The target was a putative pterin-4-alpha-carbinolamine dehydratase. Its site was a mostly helical surface, mixing nonpolar and small polar side chains with acidic ones, and the binder was a nanobody. Nothing was tested in the laboratory; all structures and effects on binding were computed.

Target sequence: MKLSEENCRPIEKGERPLSGSEVQELSREVPGWAQRNAAIEREFSFKDFSEAMEFVNTVAGLAASEDHHPDISIMYNKVGLRLETHKIGGLSRNDFILAAKIDEMKAH

Starting nanobody: QLQLVESGGGLVQAGGSLRLSCTASGFPAAMGWFRQGPGKEREFVASILWATGTTYYADSVKGRFTISRDNAKNTLYLQMNSLKSEDTAVYYCAASRRLLLGPDDPPDYWGKGTRVTVSS

Modelled complex:
Amino acid sequence: MKLSEENCRPIEKGERPLSGSEVQELSREVPGWAQRNAAIEREFSFKDFSEAMEFVNTVAGLAASEDHHPDISIMYNKVGLRLETHKIGGLSRNDFILAAKIDEMKAH
Amino acid sequence: QLQLVESGGGLVQAGGSLRLSCTASGFPAAMGWFRQGPGKEREFVASILWATGTTYYADSVKGRFTISRDNAKNTLYLQMNSLKSEDTAVYYCAASRRLLLGPDDPPDYWGKGTRVTVSS
């Protein structure tokens, strides 16, 4: 099953962050996302502000439906997204699931 | 996997109305309706960007059909008014993972279809 077809799950108490090798494996599914500290990040560019905001609102709806949320930064036609799992102090599979779903959205 | 379940098709007299429904099992970026009439190719009817509600219509249905959604129920609707015999078709719910669904932009997911017959 594709990563983008999975759903985020609640993170359980005491769960460890993904290991470096696990992060490396999952990053192959989302090659546009760069690891920065305990997070993954990607910047998306759009034709104009209107298209950027369509994307931002769709990401917000997806995040709400999956109960897993990125940090979102908006500079006119550019949108920066940062994903991490604060509860475990690192990356979880949820971060990569959401990143994969988001990557599929940008196609316009 | 995003699953689509349509309902609301049936037989209706010309000039009448029907409302189609489609429930989605996940979060689409866009949803829409396509139709295939007897002996014709499947054609675009209408689409909606899921988060914002921005809509698009084929020229043949503008002013008569209204696409809408209820995000809380994750359900897509097509209100069809002033129906004509040429609206007779199997109507397919469609969904896309991309913020793009229209006549030249095929969906990622199809429903099984619901038949609409408009009698004169």
């Amino acid at each position: 099953m594709k990563l983008s077809e999975e759903n985020c799950r609640p993170i359980e108490k005491g769960e460890r962050p993904l290991s470096g090798s696990e992060v490396q494996e999952l990053s192959r599914e989302v090659p546009g996302w760069a690891q920065r500290n305990a997070a993954i990040e990607r910047e998306f560019s759009f034709k104009d502000f209107s298209e950027a905001m369509e994307f931002v609102n769709t990401v917000a709806g997806l995040a709400a439906s999956e109960d897993h949320h990125p940090d979102i930064s908006i500079m006119y036609n550019k949108v920066g997204l940062r994903l991490e799992t604060h509860k475990i102090g690192g990356l979880s599979r949820n971060d990569f699931i959401l990143a994969a779903k988001i990557d599929e959205m940008k196609a316009h | 996997q995003l699953q689509l379940v349509e309902s609301g098709g049936g037989l209706v007299q010309a000039g009448g109305s029907l409302r189609l429904s489609c429930t989605a099992s996940g979060f689409p970026a866009a949803m829409g309706w396509f139709r295939q009439g007897p002996g014709k190719e499947r054609e675009f009817v209408a689409s909606i960007l899921w988060a914002t509600g921005t809509t698009y219509y084929a020229d043949s249905v503008k002013g008569r059909f209204t696409i809408s959604r209820d995000n809380a129920k994750n359900t897509l609707y097509l209100q069809m008014n002033s129906l004509k015999s040429e609206d007779t078709a199997v109507y397919y719910c469609a969904a896309s993972r991309r913020l793009l669904l229209g006549p030249d932009d095929p969906p990622d997911y199809w429903g099984k279809g619901t038949r609409v017959t408009v009698s004169s």

Residues are numbered sequentially along each chain, not by an antibody scheme. In the starting model, binder Phe27 lay against target Thr58, Gly61, Leu62 and Ser65. Binder Leu49, Ala51, Thr52 and Thr54 gathered around target Glu54, Asn57 and Thr58, while binder Arg97, Arg98 and Leu99 reached the target's C-terminal end. Each candidate was compared with its parent sequence, the best design up to that point.

## Candidate 1

Phe27→Tyr/Ala29→Ser/Thr54→Ser/Arg97→Thr sharply decreased predicted affinity. In the parent sequence, binder Arg97 formed a salt bridge with target Glu104, which a short, neutral threonine could not reproduce. That loss was a plausible cause, but four residues changed together and the candidate could not be placed reliably on the target.

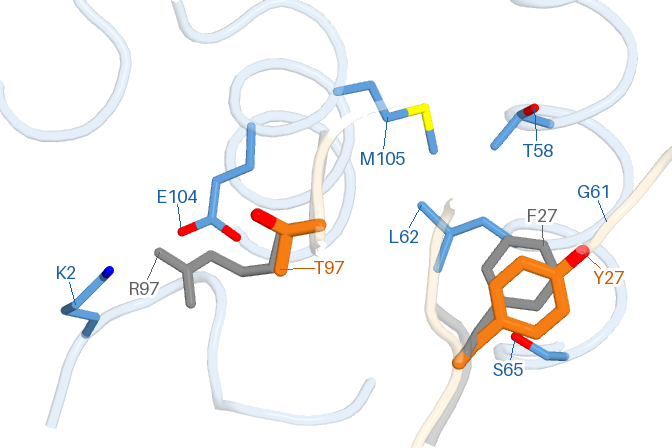
Phe27→Tyr and Arg97→Thr, with old side chains gray, new ones orange, and target residues including Thr58, Leu62 and Glu104 blue. Throughout, dashed lines are the polar contacts of just the one model drawn; a bond that most other predictions lack is treated as absent in the text.

## Candidate 2

Arg97→His alone was predicted to be very harmful. Arginine had both rested against target Glu104 and paired with its charge, despite the positive target Lys2 nearby. Histidine is shorter and mostly neutral, and it gave no dependable complex, suggesting that this position needed reach, positive charge or both.

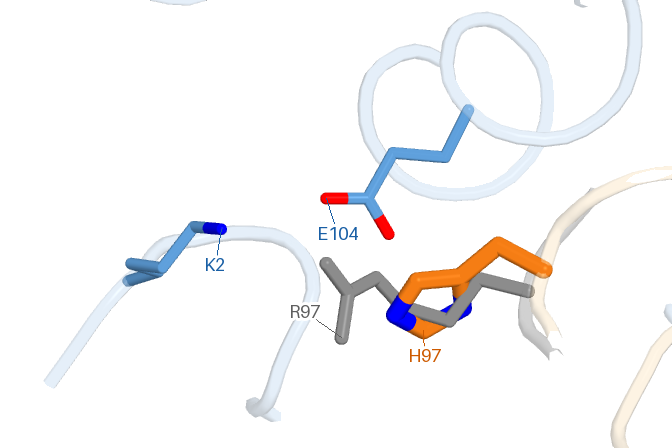
Arg97→His laid onto the parent's pose, with target Lys2 and Glu104.

## Candidate 3

With Phe27→Tyr/Ala51→Gly/Thr52→Ser/Leu100→Arg, predicted affinity increased, and this became the parent sequence. Binder Tyr27 still covered target Gly61, Leu62 and Ser65, though no longer Thr58. Gly51 only grazed target Asn57 and Thr58, and Ser52 touched target Glu54 without threonine's hydrogen bond or its contact with Asn57. Arg100 brushed target Ala107 and His108, whereas leucine had made no lasting contact. These mostly thinner contacts did not explain the gain.

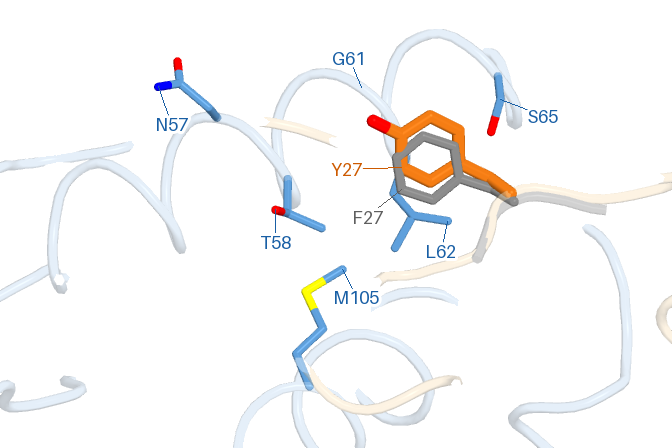
Phe27→Tyr with target Thr58, Gly61, Leu62 and Ser65.

## Candidate 4

Gly51→Asp/Ser52→Thr/Arg97→Ile/Leu99→Ile brought a large decrease in predicted affinity, and no clear binding mode emerged. Binder Ile97 could not keep the salt bridge to target Glu104, and Asp51 may have brought a negative charge too near target Glu54. Neither effect was isolated.

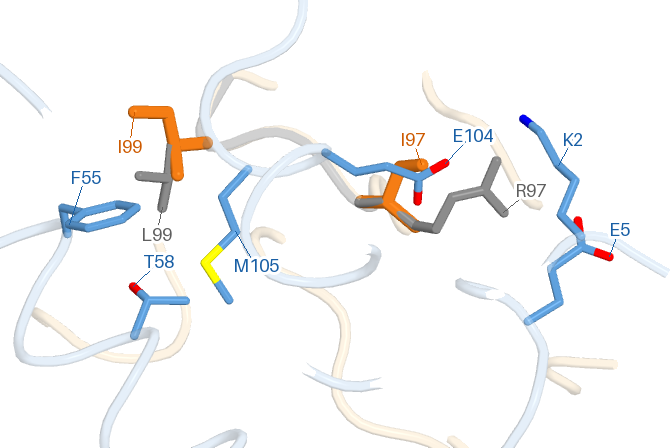
Arg97→Ile and Leu99→Ile laid onto the parent's pose, with target Phe55, Thr58, Glu104 and Met105.

## Candidate 5

Tyr27→Phe/Leu99→Ile was predicted to be helpful, and both mutations were carried forward. Binder Phe27 regained target Thr58. Ile99 kept leucine's contacts with target Phe55, Thr58 and Met105, including the backbone hydrogen bond to Met105, and added Glu54. Binder Thr54 lost its hydrogen bond to that glutamate. Better packing from the restored ring, the branched isoleucine or both probably outweighed this loss.

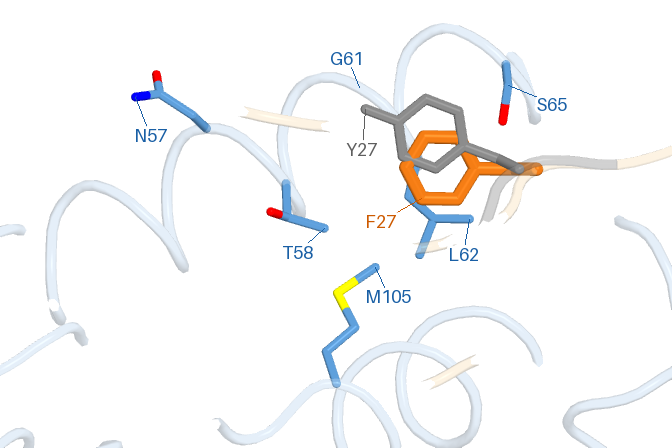
Tyr27→Phe with target Thr58, Gly61, Leu62 and Ser65.

## Candidate 6

After Phe27→Leu/Arg100→Ile, predicted affinity decreased steeply and the nanobody's placement became uncertain. Binder Arg100 had no persistent contact in the parent sequence, so position 27 was the likelier cause. A flat ring can lie across the helix surface left open by target Gly61, which the smaller leucine may have covered poorly.

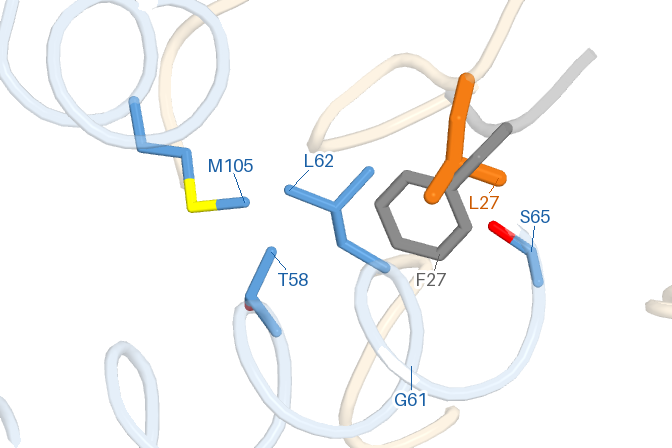
Phe27→Leu with target Thr58, Gly61, Leu62 and Ser65.

## Candidate 7

Gly51→Ser/Arg97→Glu was predicted to be severely harmful, with no trustworthy complex. Binder Gly51 had made only glancing contact, whereas Arg97 had paired with target Glu104. Reversing its charge presumably turned attraction into repulsion, which nearby target Lys2 did not appear to offset.

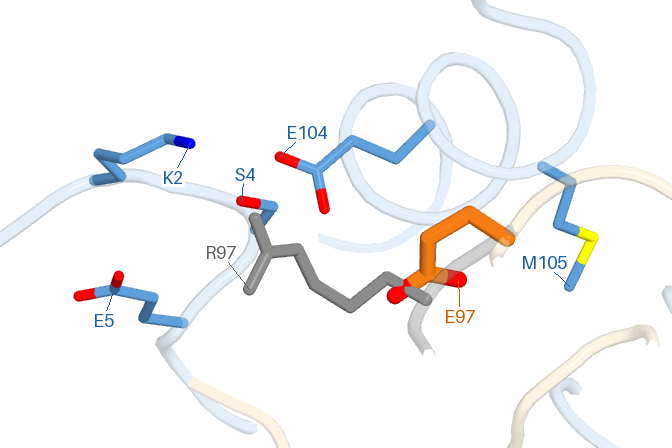
Arg97→Glu with target Lys2, Glu5 and Glu104.

## Candidate 8

Leu49→Lys/Gly51→Leu greatly decreased predicted affinity. Binder Leu49 had leaned on target Glu54, so lysine might have offered a salt bridge, yet no convincing arrangement appeared. Leucine at 51 may have crowded target Asn57 and Thr58, or partly burying the lysine may have cost too much.

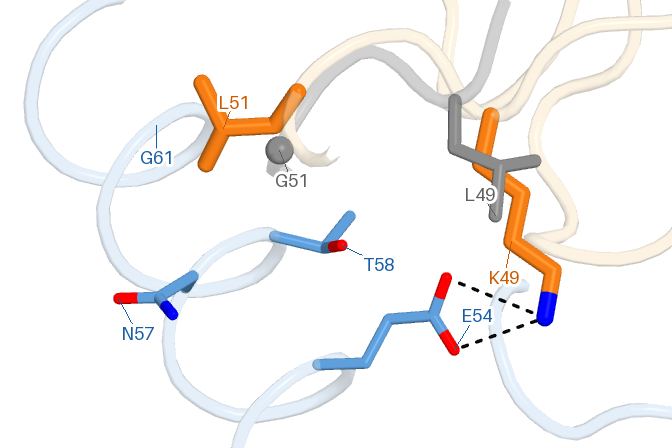
Leu49→Lys and Gly51→Leu with target Glu54, Asn57, Thr58 and Gly61.

## Candidate 9

Arg100→Gly increased predicted affinity and entered the parent sequence. Neither residue held a steady contact with the target, so contacts did not account for the result. Glycine's backbone freedom may have helped the binder loop seat Arg97 and Ile99.

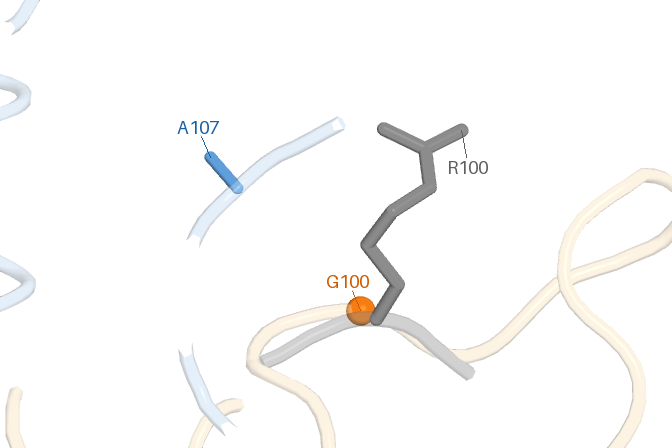
Arg100→Gly with target Ala107.

## Candidate 10

Ile99→Leu/Pro103→Leu/Pro106→Gly/Asp108→Leu was predicted to be harmful. Binder Leu99 kept the backbone hydrogen bond to target Met105 but stopped packing against that residue. The other three positions had no lasting target contact before or after, although removing two prolines could have loosened the loop. Binder Arg97 no longer sat near target Lys2, but any relief from that repulsion was insufficient.

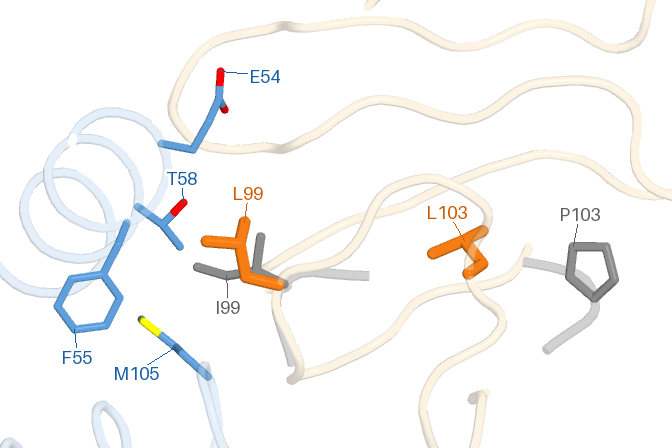
Ile99→Leu and Pro103→Leu with target Glu54, Phe55, Thr58 and Met105.

## Candidate 11

For Leu49→Ile/Gly51→Ala/Arg98→Ser/Ile99→Thr, the decrease in predicted affinity was large, and the new contacts could not be established. Binder Arg98 had only skimmed the target, and Ala51 had been accommodated in the starting design. Thr99 was a reasonable suspect, since it offered target Phe55 and Met105 less nonpolar surface than isoleucine.

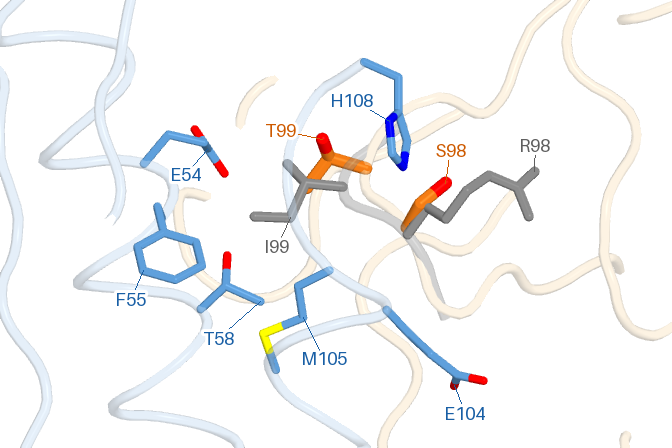
Arg98→Ser and Ile99→Thr laid onto the parent's pose, with target Phe55, Glu104, Met105 and His108.

## Candidate 12

Arg98→Ile/Ile99→Glu was predicted to be highly harmful and left the complex poorly defined. In the parent's arrangement, binder Glu99 would have put a charge against nonpolar target Phe55 and Met105, beside the like charge of Glu54. This probably mattered more than losing the faint contacts of binder Arg98.

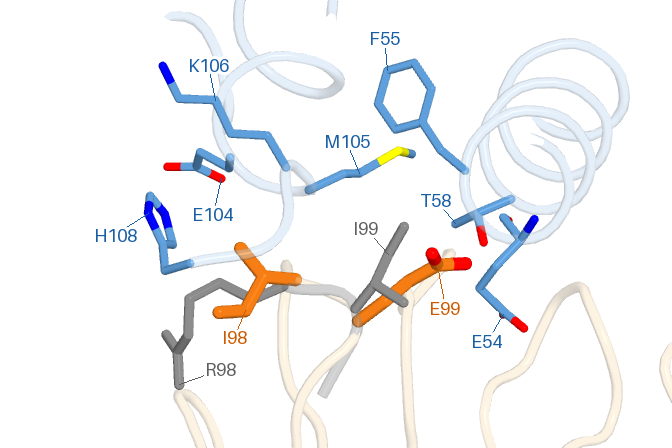
Arg98→Ile and Ile99→Glu laid onto the parent's pose, with target Glu54, Phe55, Glu104 and Met105.

## Candidate 13

Ser52→Asn/Arg97→Ile decreased predicted affinity by a wide margin, with no reliable docking. In this parent sequence, binder Ser52 hydrogen-bonded to target Glu54 and Arg97 paired with target Glu104. Isoleucine ruled out the salt bridge, and the larger asparagine may have disturbed the hydrogen bond as well.

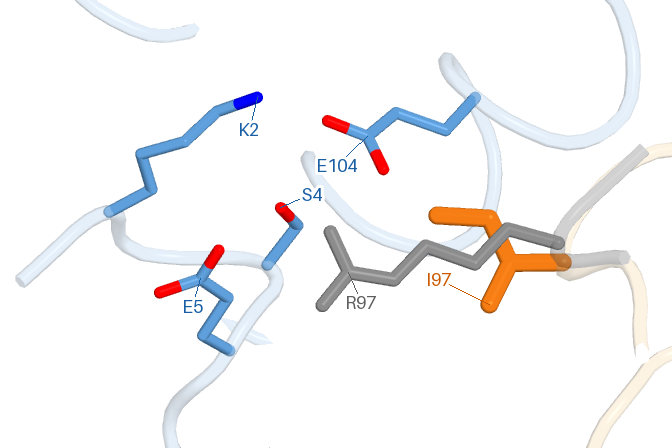
Arg97→Ile with target Lys2, Glu5 and Glu104.

## Candidate 14

Thr54→His/Ile99→Asn was predicted to do great harm, and no credible complex resulted. Binder Thr54 had scarcely reached target Glu54, while Ile99 had nestled among target Glu54, Phe55, Thr58 and Met105. A polar amide was probably a poor substitute for that hydrocarbon packing.

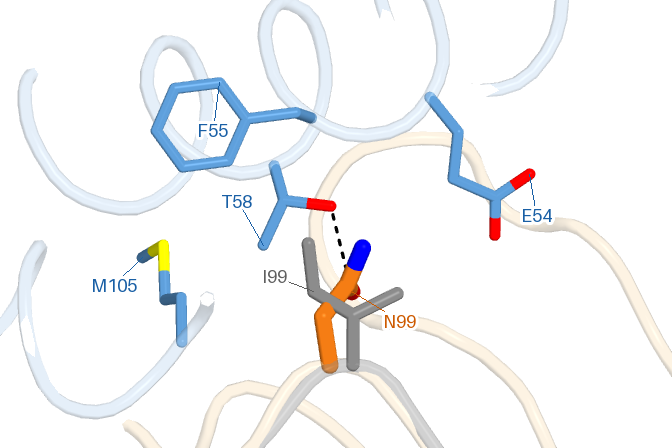
Ile99→Asn with target Glu54, Phe55, Thr58 and Met105.

## Candidate 15

With Ser52→Thr/Ile99→Leu, predicted affinity decreased sharply. Binder Thr52 kept the hydrogen bond to target Glu54 and added packing against Glu54 and Asn57. Leu99 retained the backbone bond to target Met105 but lost packing against Glu54 and Met105. This again hinted that isoleucine fitted better, although such modest changes did not explain the size of the drop.

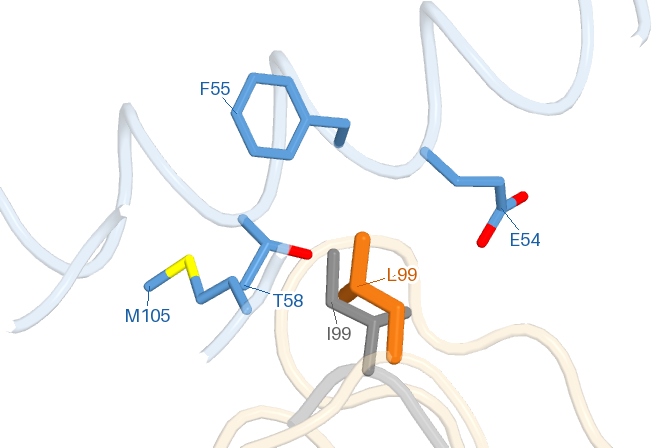
Ile99→Leu with target Glu54, Phe55, Thr58 and Met105.

## Candidate 16

Phe27→Leu/Ser52→Lys was predicted to be strongly harmful, leaving the binding geometry unresolved. The binder lost the ring that had spanned target Thr58, Gly61, Leu62 and Ser65. Lysine complemented the charge of target Glu54 but may have been too long for a spot where serine already reached it.

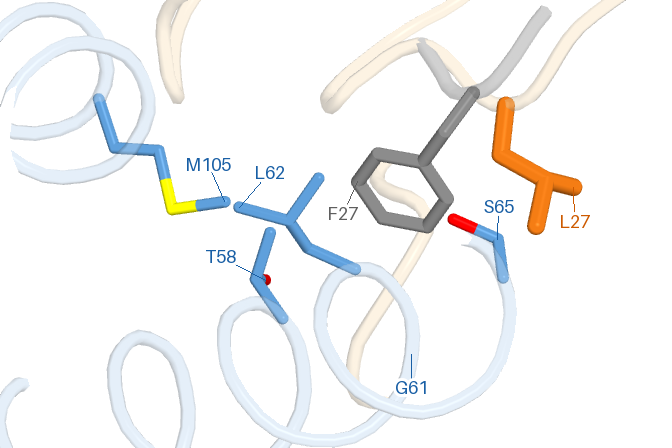
Phe27→Leu with target Thr58, Gly61, Leu62 and Ser65.

## What the predictions favored

The best design was candidate 9, with a predicted affinity far above that of the start, although its modelled interface was only moderately certain. It carried Ala51→Gly/Thr52→Ser/Leu99→Ile/Leu100→Gly.

Final nanobody: QLQLVESGGGLVQAGGSLRLSCTASGFPAAMGWFRQGPGKEREFVASILWGSGTTYYADSVKGRFTISRDNAKNTLYLQMNSLKSEDTAVYYCAASRRIGLGPDDPPDYWGKGTRVTVSS

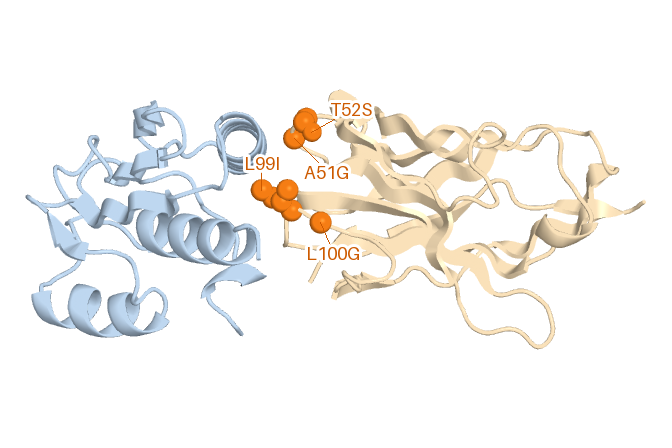
The final complex, with the target pale blue, the binder pale orange, and side chains that differ from the start as orange spheres.

The predictions favored three main anchors on the binder. Position 27 suited an aromatic ring, phenylalanine in the best design, lying over target Thr58, Gly61, Leu62 and Ser65. Position 97 called for arginine, paired with target Glu104. Position 99 suited a branched nonpolar residue, apparently isoleucine more than leucine, packed against target Glu54, Phe55, Thr58 and Met105 with a backbone hydrogen bond to Met105. Binder Leu49 and Ser52 supported these anchors at target Glu54, and glycine was favored over arginine at binder position 100.

The predictions argued most directly against replacing Arg97. They also disfavored leucine at 27, polar or charged residues at 99, and bulky ones at 51 and 52, though these mutations appeared only alongside others, so their individual costs remained inferences.